# Changes to an antibody Fv directed at a YmaF family protein

The target is a YmaF family protein from Bacillales: MHDHEIEQMKWMGRNVHVHQYSTQTSVNDGHSHTVQGTTSPVKNTMGHVHNYEGTTTFDDGHVHRFSGTTGPPIYSADGTHYHMLTGTTTFNDGHTHQYTGWTGKNVSG

The starting Fv, with VH and VL each numbered sequentially: VH: QVQLQESGPGLVKPSETLSLTCTVSGGSISNARNLWGWIRQPPGKGLEWIGSIFYYGTTNYNPSLKSRVTISVDTSKNQFSLKMNSMTAADTAVYYCARDDITYDDELGTPTLTGFDYWGQGTLVTVSS VL: QSALTQPPSVSGAPGQRVAISCTGSSANIGAGQLVHWYQQLPRTAPKLLIYGNNKRPSGVPDRFSGSQSGTSASLVITGLQPEDEADYFCQSEIQGLAIQVFGTGTKVTVL

The two are predicted to dock like this:
Amino acid sequence: MHDHEIEQMKWMGRNVHVHQYSTQTSVNDGHSHTVQGTTSPVKNTMGHVHNYEGTTTFDDGHVHRFSGTTGPPIYSADGTHYHMLTGTTTFNDGHTHQYTGWTGKNVSG
Amino acid sequence: QVQLQESGPGLVKPSETLSLTCTVSGGSISNARNLWGWIRQPPGKGLEWIGSIFYYGTTNYNPSLKSRVTISVDTSKNQFSLKMNSMTAADTAVYYCARDDITYDDELGTPTLTGFDYWGQGTLVTVSS
Amino acid sequence: QSALTQPPSVSGAPGQRVAISCTGSSANIGAGQLVHWYQQLPRTAPKLLIYGNNKRPSGVPDRFSGSQSGTSASLVITGLQPEDEADYFCQSEIQGLAIQVFGTGTKVTVL
């Protein structure tokens, strides 16, 4: 029982990385929200992408949910990388918000 | 050096569809750091952004044009294209393709756009019967 | 997606200083979105002149400078030269939408 789970946890903790993100949505209906969180863990392979999902900050009396997949990696001169995230939140309180932003640099385990 | 060149018809009849292609040379269109854009300029007037595309297909459009514009990329030909439906005389303009670049700004600690750093020479499209 | 507002024209004698304003809103420049500037000589494609509010690409003389404050940006040309006679456009982005917005354009005339 525990051997398989331990191997999966070891594998997930090695050679994988995540990105944190925090970006503002568009202003709709007189307000905006923050789309923030941590991406799914993924191996640093050529052309990789991350999934992300979450709930926005509570603003103007409500929240929205979001989910998506990042763009491919963009490398900095020091060999670290980041990704673009873009999307539209769920329809709540009579509207949606769009967002376009960037992850922070890769973070290993 | 990266070079961009527009190609397509110079004359389009009213209500018909404009199709333009931008050929990229001296560099690869398949670069996650770049957005590939279309900008137009009516004679004697200012610049209007039409839309931009990443090589992997994500697009952004000027909302005033979105209903009749499609931008696409063909990575095998190192090209991206503009299709604009329902052309009118108001669409007569020079059409430019251009490259926007994304760089990490160490002072700000975030990626930033550099603006359109390479432009094609432009192609005049006249809408006339 | 309203254009950023620029004066239609400014003029100056050779050697003088001219300034071109670019007025946006709380949804673009005022939200912290960067401003870029382009020079367009007659019958040519625009050329990137200033990016990231105040940075010059290689080959752009230091007599061109940019700044941003609040909801507005400014391009300053010092030591005005006859070859600076051109149209100048600012550009920024609308928060969250990835929508690019150009300014209305300013013709600089060298007297």

All structures and shifts in binding described here come from computation, not from measurement.

1. The first mutant changes VH Asn60 to Phe, VH Thr110 to Phe and VL Ala98 to Leu. Asn60 has no settled contact, Thr110 grazes target Trp102, and Ala98 rests on target Thr100. Predicted affinity rises, and this becomes the template for further changes. VH Phe60 now meets target Met84, VH Phe110 lies against target Thr103 and Gly104, and both VL Leu98 and the unchanged VH Leu113 reach target Trp102. Burying more nonpolar surface probably helps, though the three contributions cannot be separated.

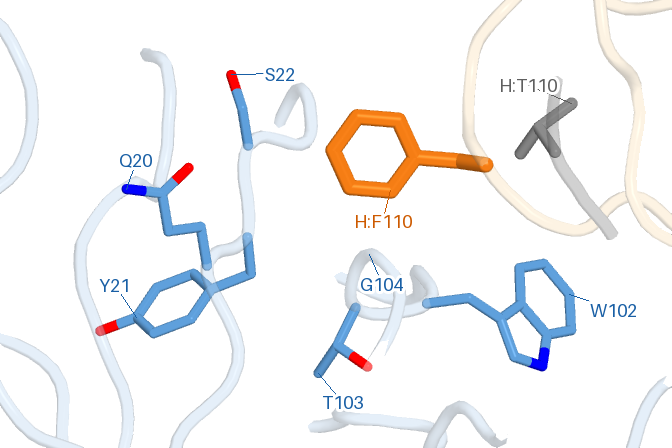
VH Thr110 to Phe near target Trp102, Thr103 and Gly104, with the old side chain gray, the new one orange and target residues blue. Dashes in these pictures mark polar contacts in a single prediction; some don't hold up in repeat predictions, and the text doesn't count them.

2. Next, VH Arg33 goes to Met, VH Tyr55 to Leu and VL Leu97 to His. Arg33 leans on target Ile74, Tyr55 brushes target Pro72, and Leu97 sits against target Ser26 and Gln98. The mutant comes out behind in the prediction and is dropped. VH Met33 contacts target Tyr82 instead, VH Leu55 loses touch, and VL His97 keeps leucine's partners. Other contacts form elsewhere, so the cause is unclear.

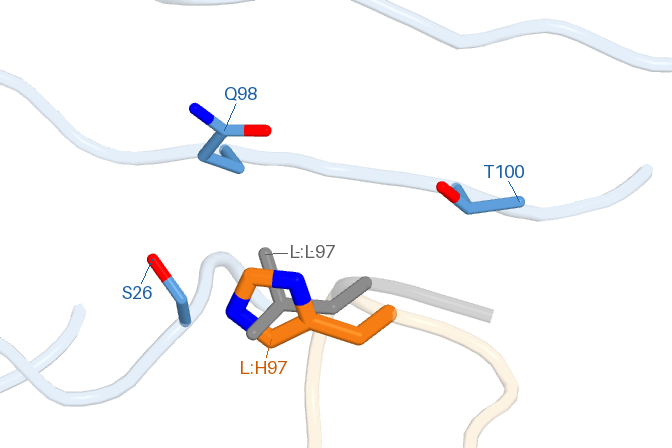
VL Leu97 to His beside target Ser26, Gln98 and Thr100.

3. Three VH aromatics change together: Phe54 to His, Tyr56 to Val and Phe110 to Leu. On the target they cover Met84, Pro72 and the Thr103–Gly104 stretch, respectively. Predicted affinity falls steeply, and the template stays. The complex cannot be modelled reliably, but methionine and proline both pair well with broad nonpolar rings, which smaller or more polar side chains may replace poorly.

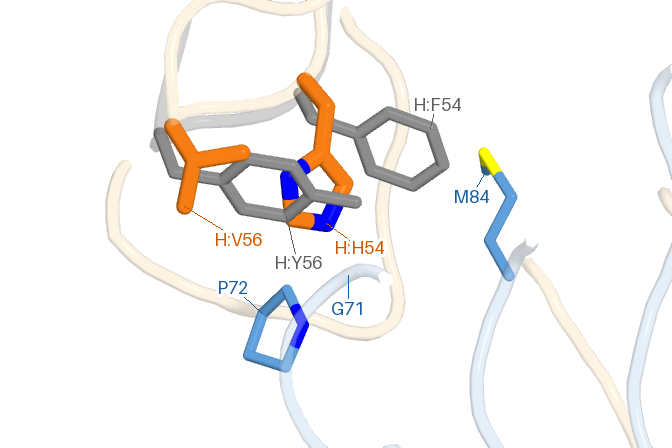
VH Tyr56 to Val and Phe54 to His, with target Gly71, Pro72 and Met84.

4. This mutant takes VH Ile102 to Pro, VH Phe110 to Gln and VL Leu97 to Phe. Ile102 bridges target Ile74 and Trp102, Phe110 covers target Thr103 and Gly104, and Leu97 meets target Ser26 and Gln98. Predicted affinity hardly moves, so the template is kept. VH Pro102 retains only target Trp102, VH Gln110 skims the surface, and VL Phe97 preserves both contacts. The ring at VH 110 therefore looks dispensable.

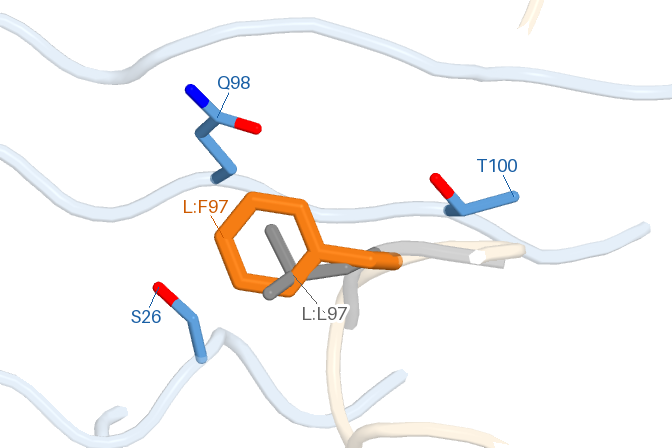
VL Leu97 to Phe beside target Ser26, Gln98 and Thr100.

5. In VH, Thr58 changes to Ile and Pro111 to Leu. Thr58 has no regular partner, while Pro111 sits against target Tyr82 and Trp102. The mutant comes out about level in the prediction and is not adopted. VH Leu111 adds target Ile74 and a backbone hydrogen bond to Trp102. VH Ile58 just reaches target Met84 and Thr86, and VH Tyr56 replaces VH Phe60 on that methionine. The contacts do not explain the absence of a net gain.

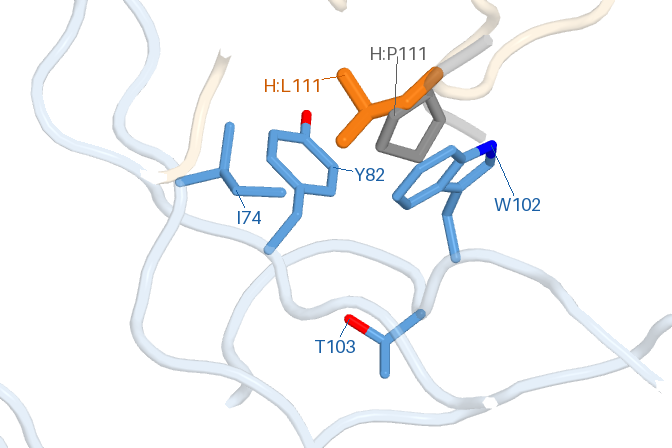
VH Pro111 to Leu among target Ile74, Tyr82 and Trp102.

6. Here VH Tyr56 goes to Arg, VH Phe60 back to Asn and VL Leu97 to Phe. Their target partners are Pro72, Met84, and the Ser26 and Gln98 pair, respectively. Predicted affinity is far lower, and the mutant is discarded without a trustworthy binding geometry. Since VL Phe97 is tolerated in mutant 4, the likelier cause is trading the two VH rings for polar groups over nonpolar surface.

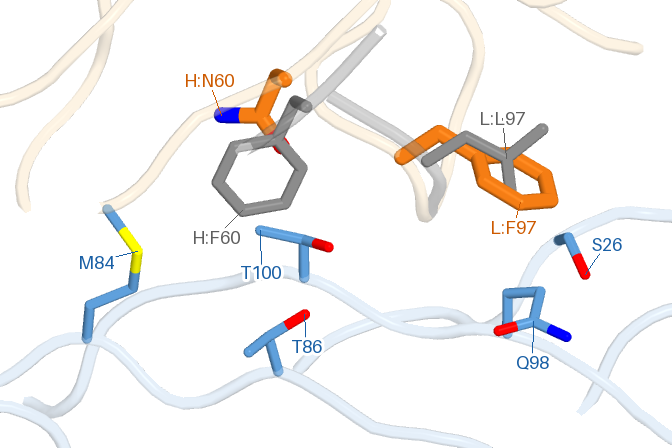
VL Leu97 to Phe and VH Phe60 to Asn, with target Ser26, Met84 and Gln98.

7. VH Tyr56 and VH Tyr104 both change to Met, and VL Gln95 to Tyr. The two VH tyrosines contact target Pro72 and Tyr82, respectively, while Gln95 lies along target Gln24 and hydrogen-bonds to the backbone of target Thr25. The combination is expected to reduce affinity greatly, leaving the template in place. The Fv's placement is too uncertain to read new contacts, but losing ring packing or the glutamine's hydrogen bond could each contribute.

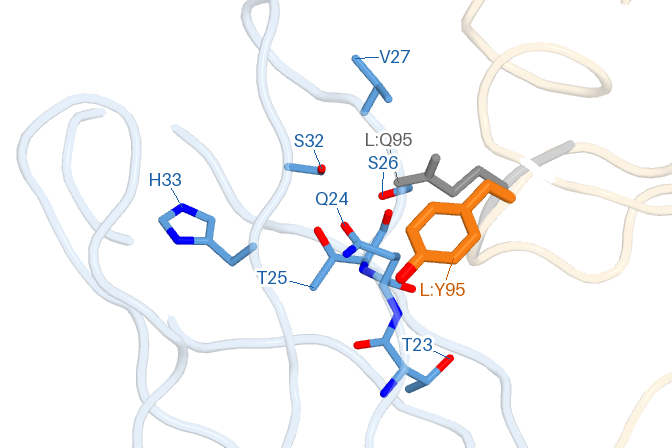
VL Gln95 to Tyr, overlaid on the template's pose, near target Gln24, Thr25 and Ser26.

8. The changes are VH Ala32 to Val, VH Phe60 to Val and VL Gln95 to Glu. Ala32 skims target Pro72 through Ile74, Phe60 covers target Met84, and Gln95 bonds to the target's Thr25 backbone. Predicted affinity decreases sharply, and none is kept. VH Val32 packs more closely, but VH Val60 leaves the methionine and VL Glu95 disengages. Valine probably lacks the reach at VH 60, and glutamate brings a charge while lacking the amide's hydrogen-bond donor.

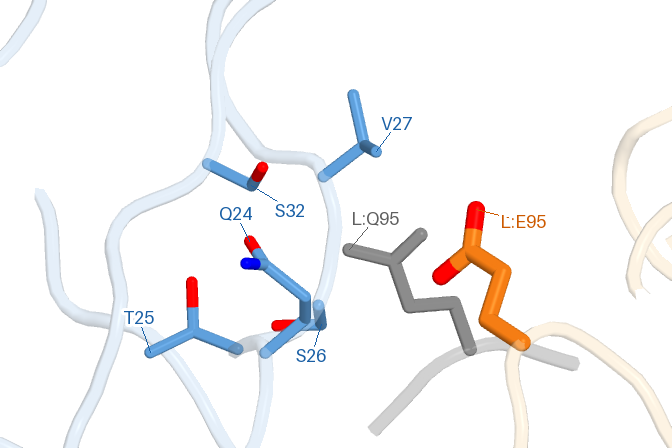
VL Gln95 to Glu near target Gln24, Thr25 and Ser26.

9. In VL, Gln95 and Leu97 each change to Tyr. The glutamine engages target Gln24 and Thr25, the leucine target Ser26 and Gln98. This mutant comes out far behind in the prediction, so the template stands. VL Tyr97 keeps target Ser26 and hydrogen-bonds to the backbone of Val27, but VL Tyr95 finds no stable partner. The Fv shifts, and VH Arg33 and Leu113 lose their packing, suggesting that two bulky rings here disturb the wider fit.

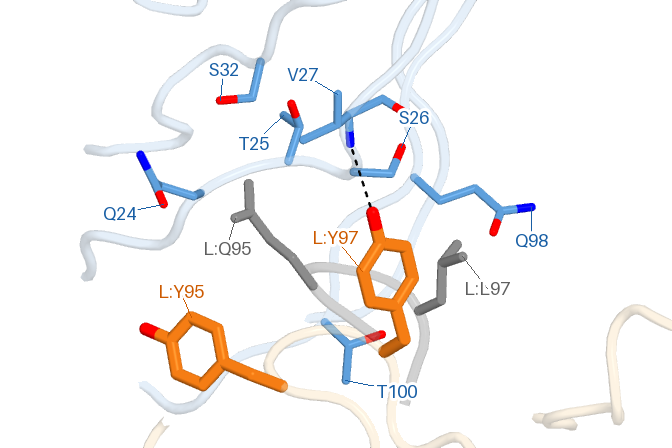
VL Leu97 to Tyr and Gln95 to Tyr, with target Thr25, Ser26, Val27 and Gln98.

10. In VH, Phe60 goes to His, Tyr104 to Met and Phe110 to Asn. On the target, these rings touch Met84, Tyr82 and Thr103–Gly104, respectively. Predicted affinity falls a long way, and the changes are set aside. No dependable model of the complex emerges. Given that a polar residue at VH 110 is tolerated in mutant 4, suspicion rests more on the other two changes.

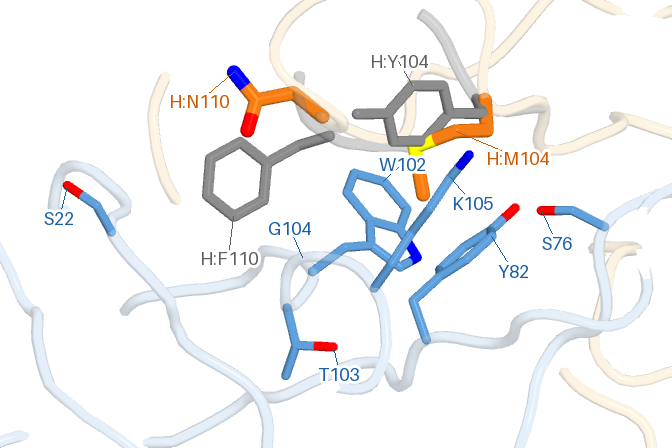
VH Tyr104 to Met and Phe110 to Asn, with target Tyr82, Trp102, Thr103 and Gly104.

11. VH Thr58 to Ile returns, now with VH Thr112 to Gly. Neither threonine contacts the target consistently. Predicted affinity increases, making this the new template. VH Ile58 again grazes target Met84 and Thr86, with VH Tyr56 taking over the methionine from VH Phe60, and VH Gly112 lightly touches target Trp102. Such slight contacts explain little. Comparison with mutant 5 hints at the glycine, which may let CDR-H3 settle more comfortably.

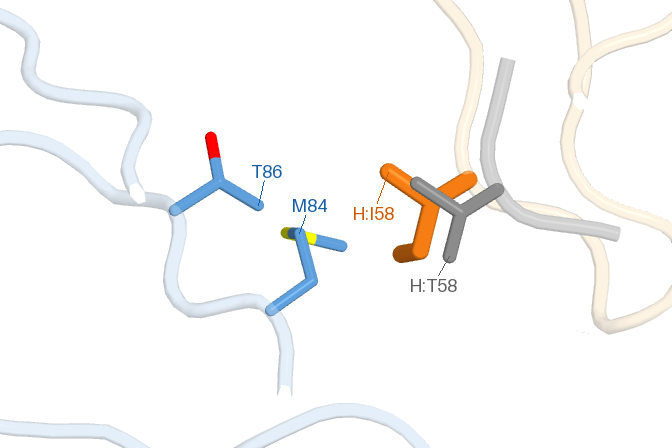
VH Thr58 to Ile beside target Met84 and Thr86.

12. On that template, VH Phe54 changes to Leu, VH Phe110 back to Thr and VH Pro111 to Leu. Phe54 rests on target Met84, Phe110 now has no lasting contact, and Pro111 meets target Tyr82 and Trp102. The set is expected to enhance affinity, and all three enter the template. VH Leu54 keeps the methionine, and VH Thr110 brushes target Trp102 and Thr103. VH Leu111 spans target Ile74, Tyr82 and Trp102, with a backbone hydrogen bond to the tryptophan. Leucine offers reach and a backbone NH that proline lacks, but the same contacts bring no net gain in mutant 5, so any benefit probably depends on its neighbours.

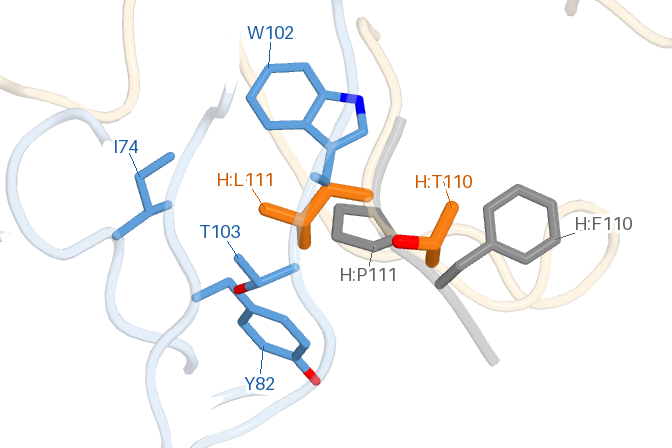
VH Pro111 to Leu and Phe110 to Thr, with target Ile74, Tyr82, Trp102 and Thr103.

13. This mutant pairs VH Ala32 to Tyr with VH Tyr56 to Val. Ala32 skirts target Pro72 through Ile74, and Tyr56 covers target Gly71 and Pro72. Predicted affinity is much lower, and the template is unchanged. VH Tyr32 settles on target Pro72 and Pro73, but VH Val56 misses the glycine and VH Tyr55 loses target Pro72. A ring at VH 32 apparently cannot substitute for one at VH 56, and may itself crowd the loop.

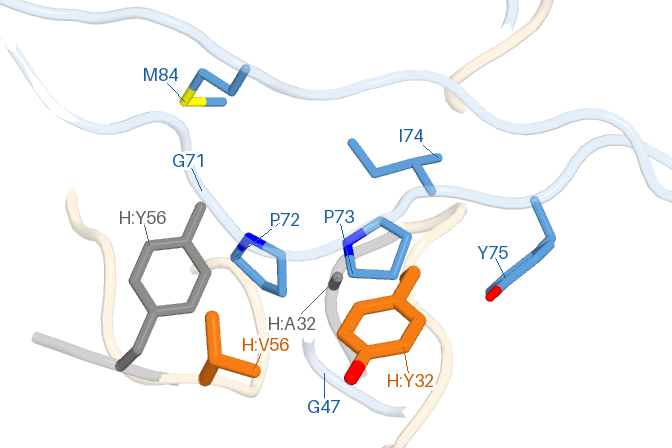
VH Ala32 to Tyr and Tyr56 to Val around target Gly71, Pro72 and Pro73.

14. In VH, Arg33 goes to Phe, Thr110 to Arg and Gly112 to Val. Arg33 hydrogen-bonds to the backbone of target Tyr75, while the other two lightly touch target Trp102. Predicted affinity decreases greatly, and the mutant is left behind. VH Phe33 lies along target Ile74 through Ser76 without that bond, VH Arg110 has no steady partner, and VH Val112 still only grazes the tryptophan. VH Tyr55, Tyr56 and Leu111 each lose a contact, perhaps reflecting the missing bond or a stiffer CDR-H3.

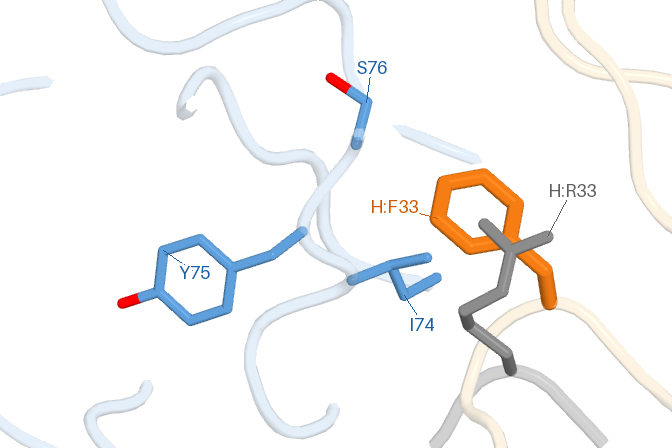
VH Arg33 to Phe beside target Ile74, Tyr75 and Ser76.

15. VH Tyr56 changes to Ile, VH Phe60 to Met and VH Leu111 to Val. Tyr56 covers target Gly71 and Pro72, Phe60 target Met84 and Thr100, and Leu111 target Ile74, Tyr82 and Trp102. The mutant comes out far behind in the prediction, and the template holds. VH Ile56 keeps only the proline, VH Met60 disengages, and VH Val111 loses target Ile74 and the backbone hydrogen bond. Thinner packing across all three sites is the likely reason.

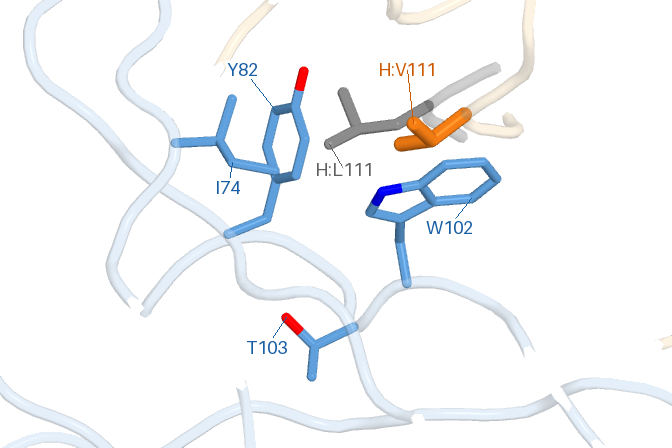
VH Leu111 to Val among target Ile74, Tyr82 and Trp102.

The best design is mutant 12, with a confidently modelled interface and a predicted affinity far above the starting Fv's. It carries VH Leu54, Ile58, Phe60, Leu111 and Gly112, together with VL Leu98.

Its sequence is: VH: QVQLQESGPGLVKPSETLSLTCTVSGGSISNARNLWGWIRQPPGKGLEWIGSILYYGITFYNPSLKSRVTISVDTSKNQFSLKMNSMTAADTAVYYCARDDITYDDELGTLGLTGFDYWGQGTLVTVSS VL: QSALTQPPSVSGAPGQRVAISCTGSSANIGAGQLVHWYQQLPRTAPKLLIYGNNKRPSGVPDRFSGSQSGTSASLVITGLQPEDEADYFCQSEIQGLLIQVFGTGTKVTVL

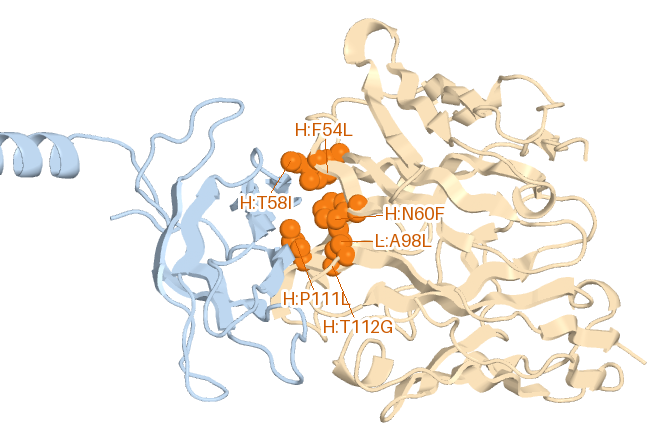
The final complex, with the target pale blue, the Fv pale orange and side chains that differ from the start as orange spheres.

The predictions favor nonpolar cover over three target patches. Gly71 and Pro72 suit the ring of VH Tyr56, supported by VH Tyr55. Target Met84 takes VH Phe60 and either Leu or Phe at VH 54. Target Ile74, Tyr82 and Trp102 suit the aliphatic VH Ile102 and Leu111, with a flexible Gly112 alongside. Hydrogen bonds to the target backbone come from VH Arg33 to Tyr75, VL Gln95 to Thr25 and VL Gly96 to Thr100, while VL Leu97 and Leu98 add packing nearby. VH 110 and VL 97 appear to allow some variation.

The predictions disfavor replacing VH Tyr56, VH Phe60 or VL Gln95, since every mutant that does so falls far behind. Enlarging VH Ala32 or replacing VH Arg33 or Tyr104 also accompanies lower predicted affinity. Because no change is tested alone, these preferences are inferred from combinations.